User: The target is a Knr4/Smi1-like domain-containing protein from Neisseriaceae.

Target sequence: MFYLWKNKLGFHLPDSYEEFLSCVKEEDGLDYYDDFGNGGYFYGYKNLLERNATYDVQKNAPDYFLIGQDGDLGFFIHKKGYDDAIYALDLGALGSAKMHHIADNMADLLTKILSNEDENWDLFDDED

Starting minibinder: PSEEGKRKLEEKVEKAKKEGEDDAVVVVTREGRTFLLSGSMSDFAMLLPFLLPPVVEEVIPVN

This is the structural model for those sequences.
């Protein structure tokens, strides 16, 4: 099921994200919730295309693919990069602001989330 | 962490126990923070202390 879906996707997933995606439940994805009362989630493979369509990502940011979110903050991979980098941008700023590199790969992103280093992401300067 | 945040997290953990979720884990970090991860495959989550040793200390299945 997952590999059939992947064959229809039309681009290669970064290796670290593909490994992560193959290890969550096929439909449900991963929810996380912390002891400050904050949380986010990463979409399961069956929801990825619908979520990208809902935010019109192909039109607004054609080189990127939405993989999850924390509130209004979207997490993205680069379709045409040959690195594992993870990017973030406020979903309301799609098409008008630049993606922010926030992690070198999926494990690094999880490390930062679990370390609360996401508070150091400089996401507000792009809206000038 | 906050007392309200801890209380809300405990409520979500109790909900996961009550609903019999078998893909929910509690992650404990070396700095003493706790997270609930749900929807992850338990085998992958149980490897987190070995994959992310600078930050993850323990992974405890909810059920």
């Amino acid at each position: 099921m997952f590999y059939l879906w992947k064959n229809k996707l039309g681009f290669h997933l970064p290796d670290s994200y593909e490994e992560f995606l193959s290890c969550v439940k096929e439909e449900d994805g991963l929810d996380y919730y912390d002891d400050f009362g904050n949380g986010g989630y990463f979409y399961g493979y069956k929801n990825l295309l619908e979520r990208n369509a809902t935010y019109d990502v192909q039109k607004n940011a054609p080189d990127y693919f939405l993989i999850g979110q924390d509130g209004d903050l979207g997490f993205f991979i680069h379709k045409k990069g040959y690195d594992d980098a993870i990017y973030a941008l406020d979903l309301g700023a799609l098409g008008s602001a630049k993606m922010h590199h926030i992690a070198d790969n999926m494990a690094d992103l999880l490390t930062k989330i679990l370390s609360n280093e996401d508070e150091n992401w400089d996401l507000f300067d792009d809206e000038d | 962490p906050s007392e309200e945040g801890k209380r809300k997290l405990e409520e979500k953990v109790e909900k996961a126990k009550k609903e019999g979720e078998d893909d929910a884990v509690v992650v404990v970090t070396r700095e003493g923070r706790t997270f609930l991860l749900s929807g992850s495959m338990s085998d992958f989550a149980m490897l987190l202390p070995f994959l992310l040793p600078p930050v993850v200390e323990e992974v405890i299945p909810v059920n």

Advisor: Every structure and change in binding here is a prediction, not a measurement.

User: The binder's Ser2 grazes target Asp35 and Phe36, its Ser38 pairs backbones with target Asp31, and its loop residue Met41 rests on target Cys23 and Val24. What happens to predicted binding with S2R, S38G and M41L?

Advisor: It gets weaker, so the parent sequence stays. Arg2 forms a salt bridge with target Asp35, Gly38 keeps the pairing, and Leu41 trades target Cys23 for Leu30. Glycine may loosen the strand, but no substitution is isolated.

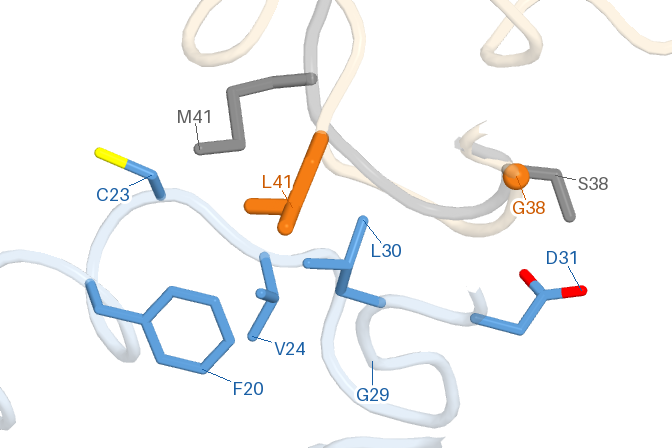
M41L and S38G near target Cys23, Val24, Leu30 and Asp31, with old side chains gray, new ones orange and target residues blue. Dashes in these pictures mark polar contacts in a single prediction; a bond that most other predictions lack is treated as absent in the text.

User: Gly5, in the binder's first helix, skims target residues Asp34 through Gly37; Phe44, in its second, touches target Cys23. Is the G5S and F44Y variant's predicted binding stronger or weaker?

Advisor: Weaker. Tyr44 adds target Phe20 and Leu110, but Ser5 has no lasting contact, and binder Lys6 and Leu9 lose theirs. The first helix's losses may outweigh the gain.

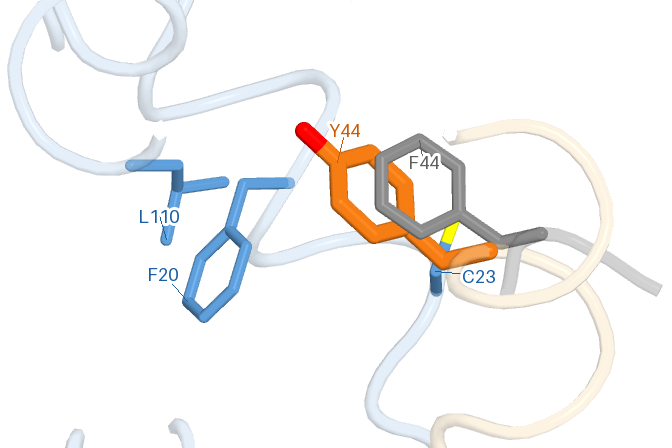
F44Y beside target Phe20, Cys23 and Leu110.

User: Binder Lys8, in the first helix, leans on target Tyr33. Should I expect K8I, with S38R and M41L near target Asp31 and Cys23, to leave binding intact or change it?

Advisor: Expect a large change for the worse. The variant has no reliable modelled placement on the target, so contacts cannot explain why.

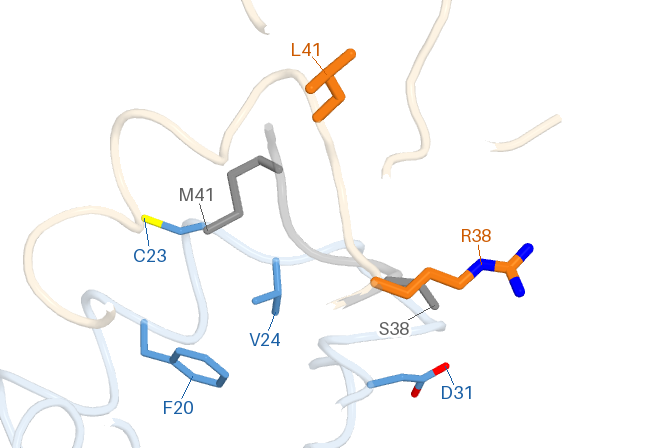
M41L and S38R with target Phe20, Cys23, Val24 and Asp31.

User: Binder Leu47, in the second helix, has no lasting target contact. What happens if we combine L47R with S38R and M41N?

Advisor: Predicted binding improves, and this becomes the parent sequence. Arg38 keeps its backbone pairing and adds a salt bridge to target Asp31, Asn41 bonds backbone to backbone with target Cys23, and Arg47 pairs with target Glu19. Positive charges plausibly suit these acidic spots, though the credit cannot be divided.

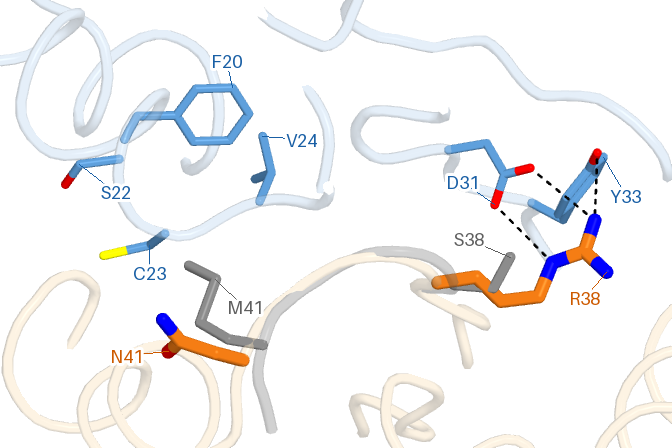
M41N and S38R near target Cys23, Val24 and Asp31.

User: Binder Lys12, in the first helix, lies against target Tyr33, and Arg47 has that salt bridge. With K12L and R47Y, is predicted binding stronger or weaker?

Advisor: Weaker. Leu12 still meets target Tyr33, but Tyr47 loses target Glu19 and finds no replacement. Removing positive charges near an acidic surface is a likely cost.

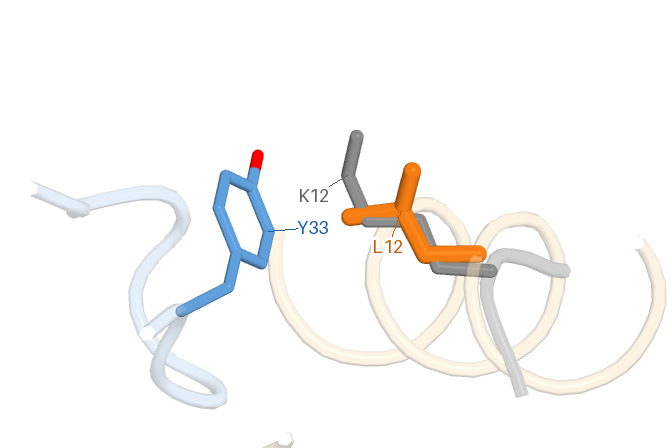
K12L beside target Tyr33.

User: Along that helix, Lys6 brushes target Asp35, Leu9 contacts target Tyr33 and Asp35, and Lys12 shares that tyrosine. Should I expect K6L, L9F and K12L to change binding?

Advisor: Yes, for the worse in the prediction. Phe9 adds target Asp34 and the new leucines keep the old contacts, but binder Ser2 loses a backbone bond to target Asp35. A greasier, less positive helix may suit these aspartates poorly.

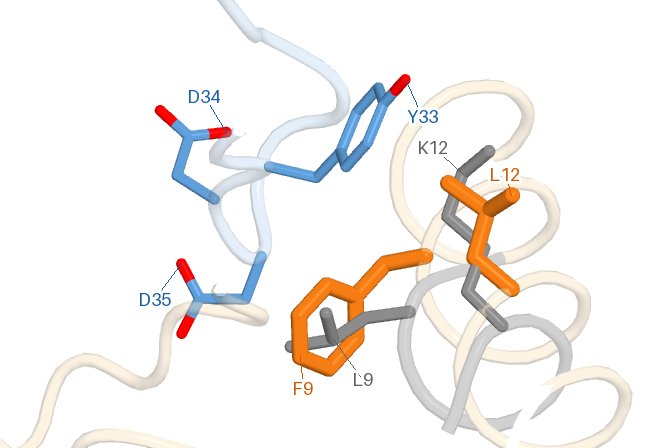
L9F and K12L with target Tyr33, Asp34 and Asp35.

User: Binder Gly5 sits close to the target's Asp35 loop, and Phe35, on the binder's second strand, presses on target Asp34 and Leu114. What happens with G5L and F35V?

Advisor: Predicted binding gets much weaker. Val35 keeps those partners, but Leu5 finds none, and binder Pro1 and Ser2 release the loop, although binder Lys8 and Lys12 gain salt bridges to it. Leucine's bulk may shift the helix, and valine may fill the phenylalanine's space poorly.

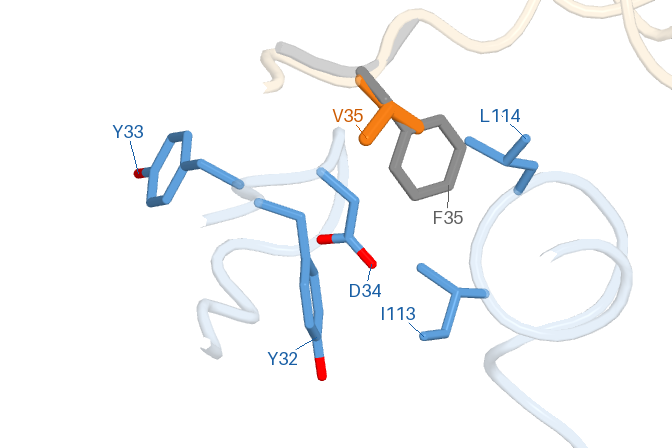
F35V near target Asp34, Ile113 and Leu114.

User: Take the same glycine and binder Lys12, which touches target Tyr33. Is predicted binding stronger or weaker with G5D and K12F?

Advisor: Far weaker. Neither new residue holds a contact, and binder Pro1 and Ser2 again let go. The target's Asp34 and Asp35 may repel a helix that gains an acid and loses a lysine.

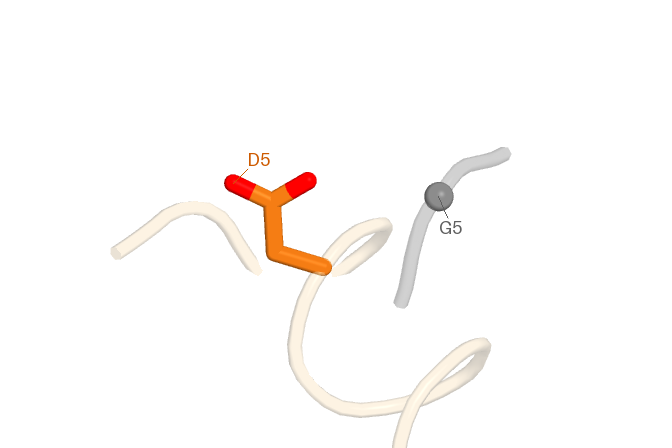
G5D with the old binder laid onto the new pose and no target residue near enough to draw.

User: In the current parent sequence, Gly5 still skims that loop, while Phe44 contacts target Phe20 and Cys23. Should I expect G5S and F44Y to leave binding intact here?

Advisor: No, predicted binding worsens again. Ser5 only grazes target Asp35, Tyr44 only grazes target Ser22 and Cys23, and binder Leu52 leaves target Ala107 and Leu110. Tyrosine's hydroxyl may disturb this nonpolar patch, but the substitutions remain unseparated.

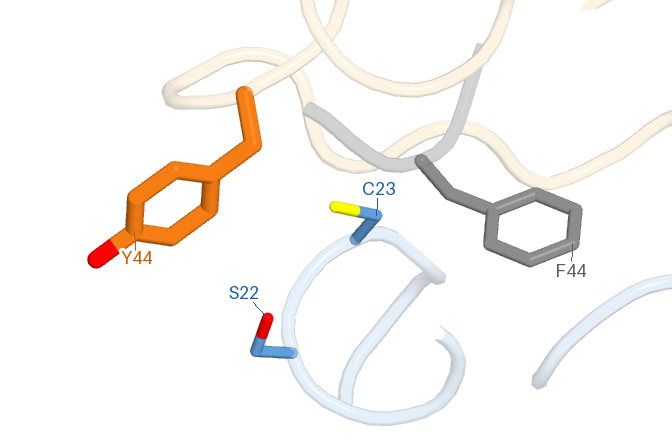
F44Y near target Ser22 and Cys23, with the old binder laid onto the new pose.

User: On the binder's second strand, Arg33 forms salt bridges with target Asp34 and Asp35, Leu36 pairs backbones with target Tyr33, and Leu37 rests on target Tyr32. What happens with R33M, L36H and L37R?

Advisor: Predicted binding falls sharply, and no dependable bound arrangement emerges. Methionine cannot make those salt bridges, and Arg37 brings charge to a packing position; either could contribute.

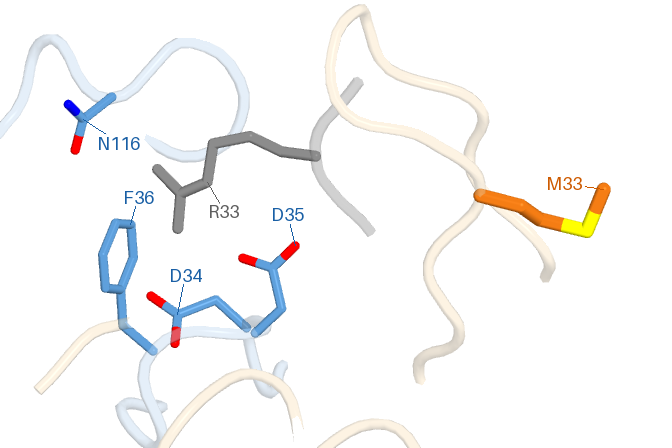
R33M near target Asp34, Asp35, Phe36 and Asn116, with the variant laid onto the earlier design's pose.

User: Binder Asp23, in a loop, forms a salt bridge with target Lys25, and binder Phe35 meets target Asp34 and Leu114. Stronger or weaker for D23S and F35P?

Advisor: Much weaker in the prediction, with the binder's placement uncertain. Proline lacks a backbone amide hydrogen and may distort the pairing strand, while serine gives up the charge.

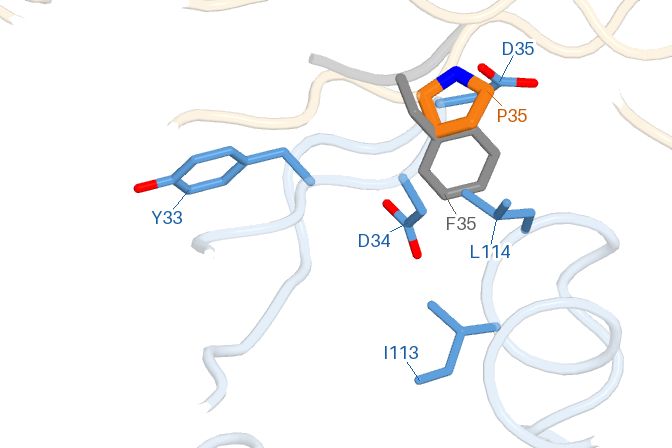
F35P with target Tyr33, Asp34, Asp35, Ile113 and Leu114.

User: Should I expect F35L and L36M, at that phenylalanine and the neighbor paired with target Tyr33, to leave binding intact or change it?

Advisor: Expect it to become much worse. Met36 adds packing against target Tyr33, but Leu35 loses target Asp34, keeping Leu114, and binder Pro1 and Ser2 detach. Hydrophobicity alone may be no substitute for a broad aromatic ring.

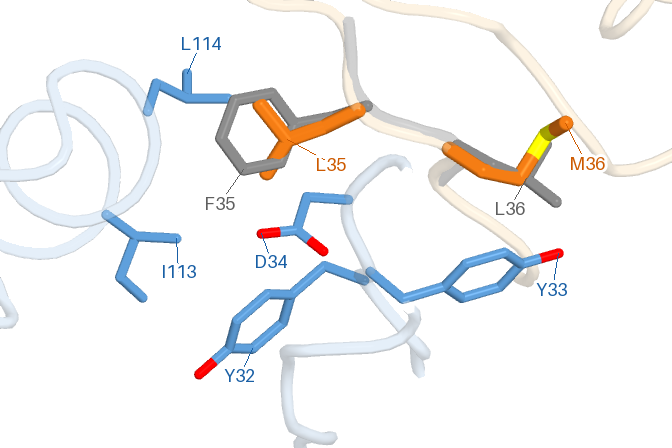
F35L and L36M near target Tyr33, Asp34 and Leu114.

User: Binder Lys6 lightly touches target Asp35. What happens if K6E accompanies F35L instead?

Advisor: Predicted binding is again far weaker, with no trustworthy contacts to read. Glu6 could repel the target's aspartates. Suspicion of F35L grows, though it is not tested alone.

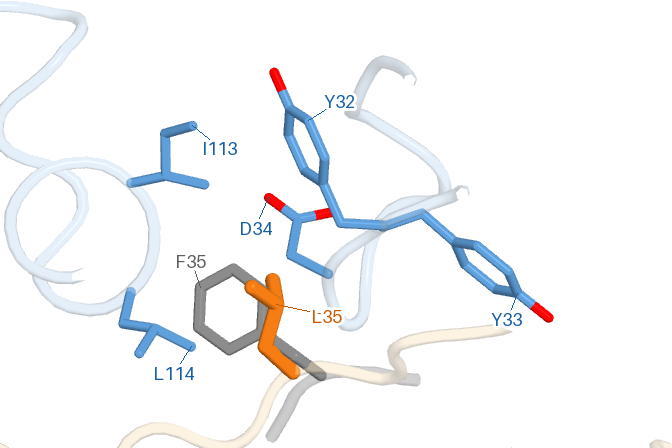
F35L beside target Asp34, Ile113 and Leu114.

User: Binder Leu37 contacts target Tyr32, Asn41 bonds to target Cys23, and the loop residue Leu52 sits against target Ala107 and Leu110. Is predicted binding stronger or weaker with L37Y, N41D and L52V?

Advisor: Far weaker, and the complex is too uncertain to show why. Tyrosine might crowd the strand, aspartate adds charge against an acidic target, and the shorter valine might not reach the target's helix.

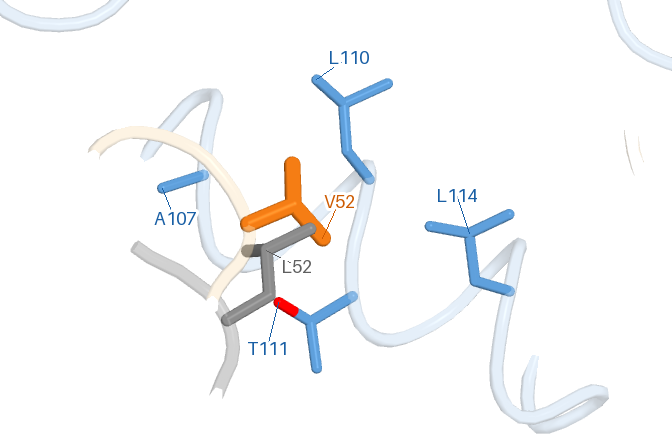
L52V with target Ala107, Leu110, Thr111 and Leu114.

User: In the binder's loops, Glu31 brushes target Ser115, and Ser40 skims target Cys23, Val24 and Leu30. Should I expect E31Q and S40P to change binding?

Advisor: Yes, for the better in the prediction, and both join the parent sequence. Gln31 settles against target Ser115 and Pro40 against target Leu30, while binder Asn41 gains a hydrogen bond to the backbone of target Cys23. Proline may stiffen the loop, and glutamine may ease charge repulsion; either or both could help.

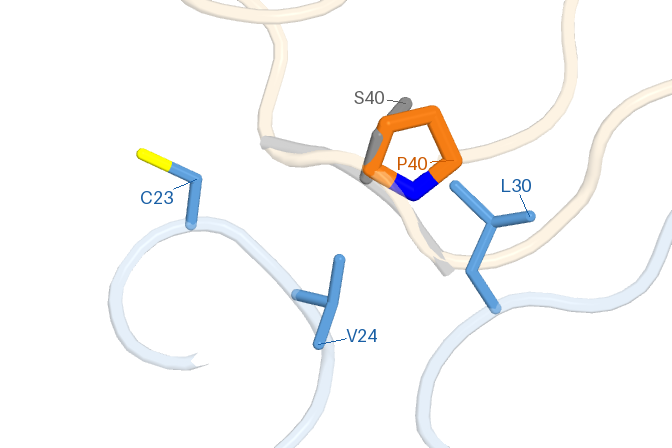
S40P near target Cys23, Val24 and Leu30.

User: Binder Thr34, on the second strand, hydrogen-bonds through its backbone to target Asp35, whose loop binder Gly5 grazes. What happens with G5S and T34I?

Advisor: Predicted binding improves, and both are carried forward. Ser5 bonds to the backbone of target Asp35 and touches target Phe36. Ile34 keeps the strand's bonds and adds packing on that aspartate, although binder Ser2 loses its bond there. Isoleucine favors strands and may support this fit. Serine is evidently tolerated here, so its earlier losses may reflect F44Y or the different surroundings.

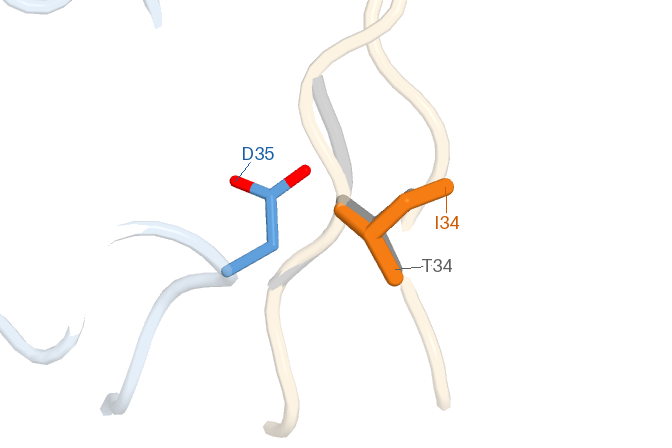
T34I beside target Asp35.

User: Binder Phe44 lies on target Phe20 and Cys23, and binder Leu52 on target Ala107 and Leu110. Stronger or weaker for F44V and L52E?

Advisor: Predicted binding is far weaker. Val44 reaches only target Cys23, and Glu52 has no stable partner. Shrinking one side chain and charging the other probably leaves this nonpolar surface poorly covered.

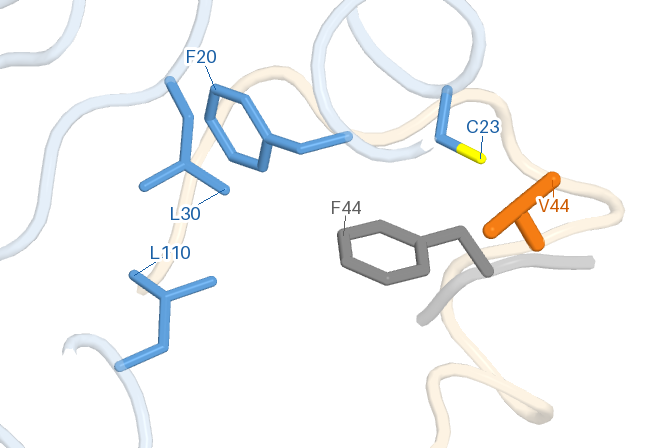
F44V with target Phe20, Cys23, Leu30 and Leu110.

User: Binder Pro1 rests on target Asp35 and Phe36, Asp23 pairs with target Lys25, and Phe44 covers target Phe20 and Cys23. Should I expect P1L, D23W and F44Y to leave binding intact?

Advisor: No, expect a large drop. Leu1 and Trp23 hold no contacts, Tyr44 loses target Phe20, and binder Ile34 loses part of its grip on target Asp35. The losses are too widespread to blame on one substitution.

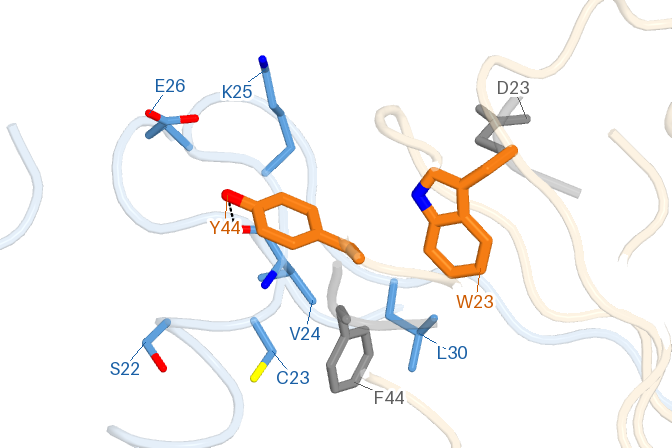
F44Y and D23W near target Cys23 and Lys25, with the old binder laid onto the new pose.

User: Which design comes out best overall?

Advisor: The one carrying G5S, E31Q, T34I, S38R, S40P, M41N and L47R. It is predicted to bind far better than the start, with a confidently modelled interface.

Its sequence: PSEESKRKLEEKVEKAKKEGEDDAVVVVTRQGRIFLLRGPNSDFAMRLPFLLPPVVEEVIPVN

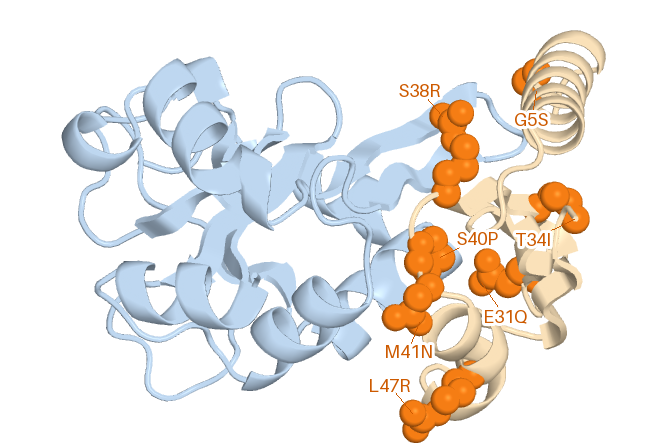
The whole final complex, with the target pale blue, the binder pale orange and side chains that differ from the start as orange spheres.

User: What does this target want from a binder?

Advisor: The predictions favor a strand whose backbone at binder positions 34, 36 and 38 pairs with target Asp35, Tyr33 and Asp31. Charges complement it: binder Arg33 for target Asp34 and Asp35, Arg38 for target Asp31, and Asp23 for target Lys25. Binder Arg47 is less certain, since its salt bridge does not appear in the final interface.

They also favor sizable nonpolar side chains: binder Phe35 on target Ile113 and Leu114, Leu37 on target Tyr32, Phe44 on target Phe20 and Cys23, and Leu52 and Val55 along the target helix from Ala107 to Ser115. At the edges, binder Pro1 and a small residue at position 5 fit the target's Asp35 loop, while Pro40 and Asn41 meet target Leu30 and Cys23.

Variants fare worse when they replace binder Phe35, Leu37, Phe44 or Leu52, even conservatively, put bulk or an acid at position 5, or strip lysines from the first helix. Because the substitutions come in groups, each of these cautions is an inference.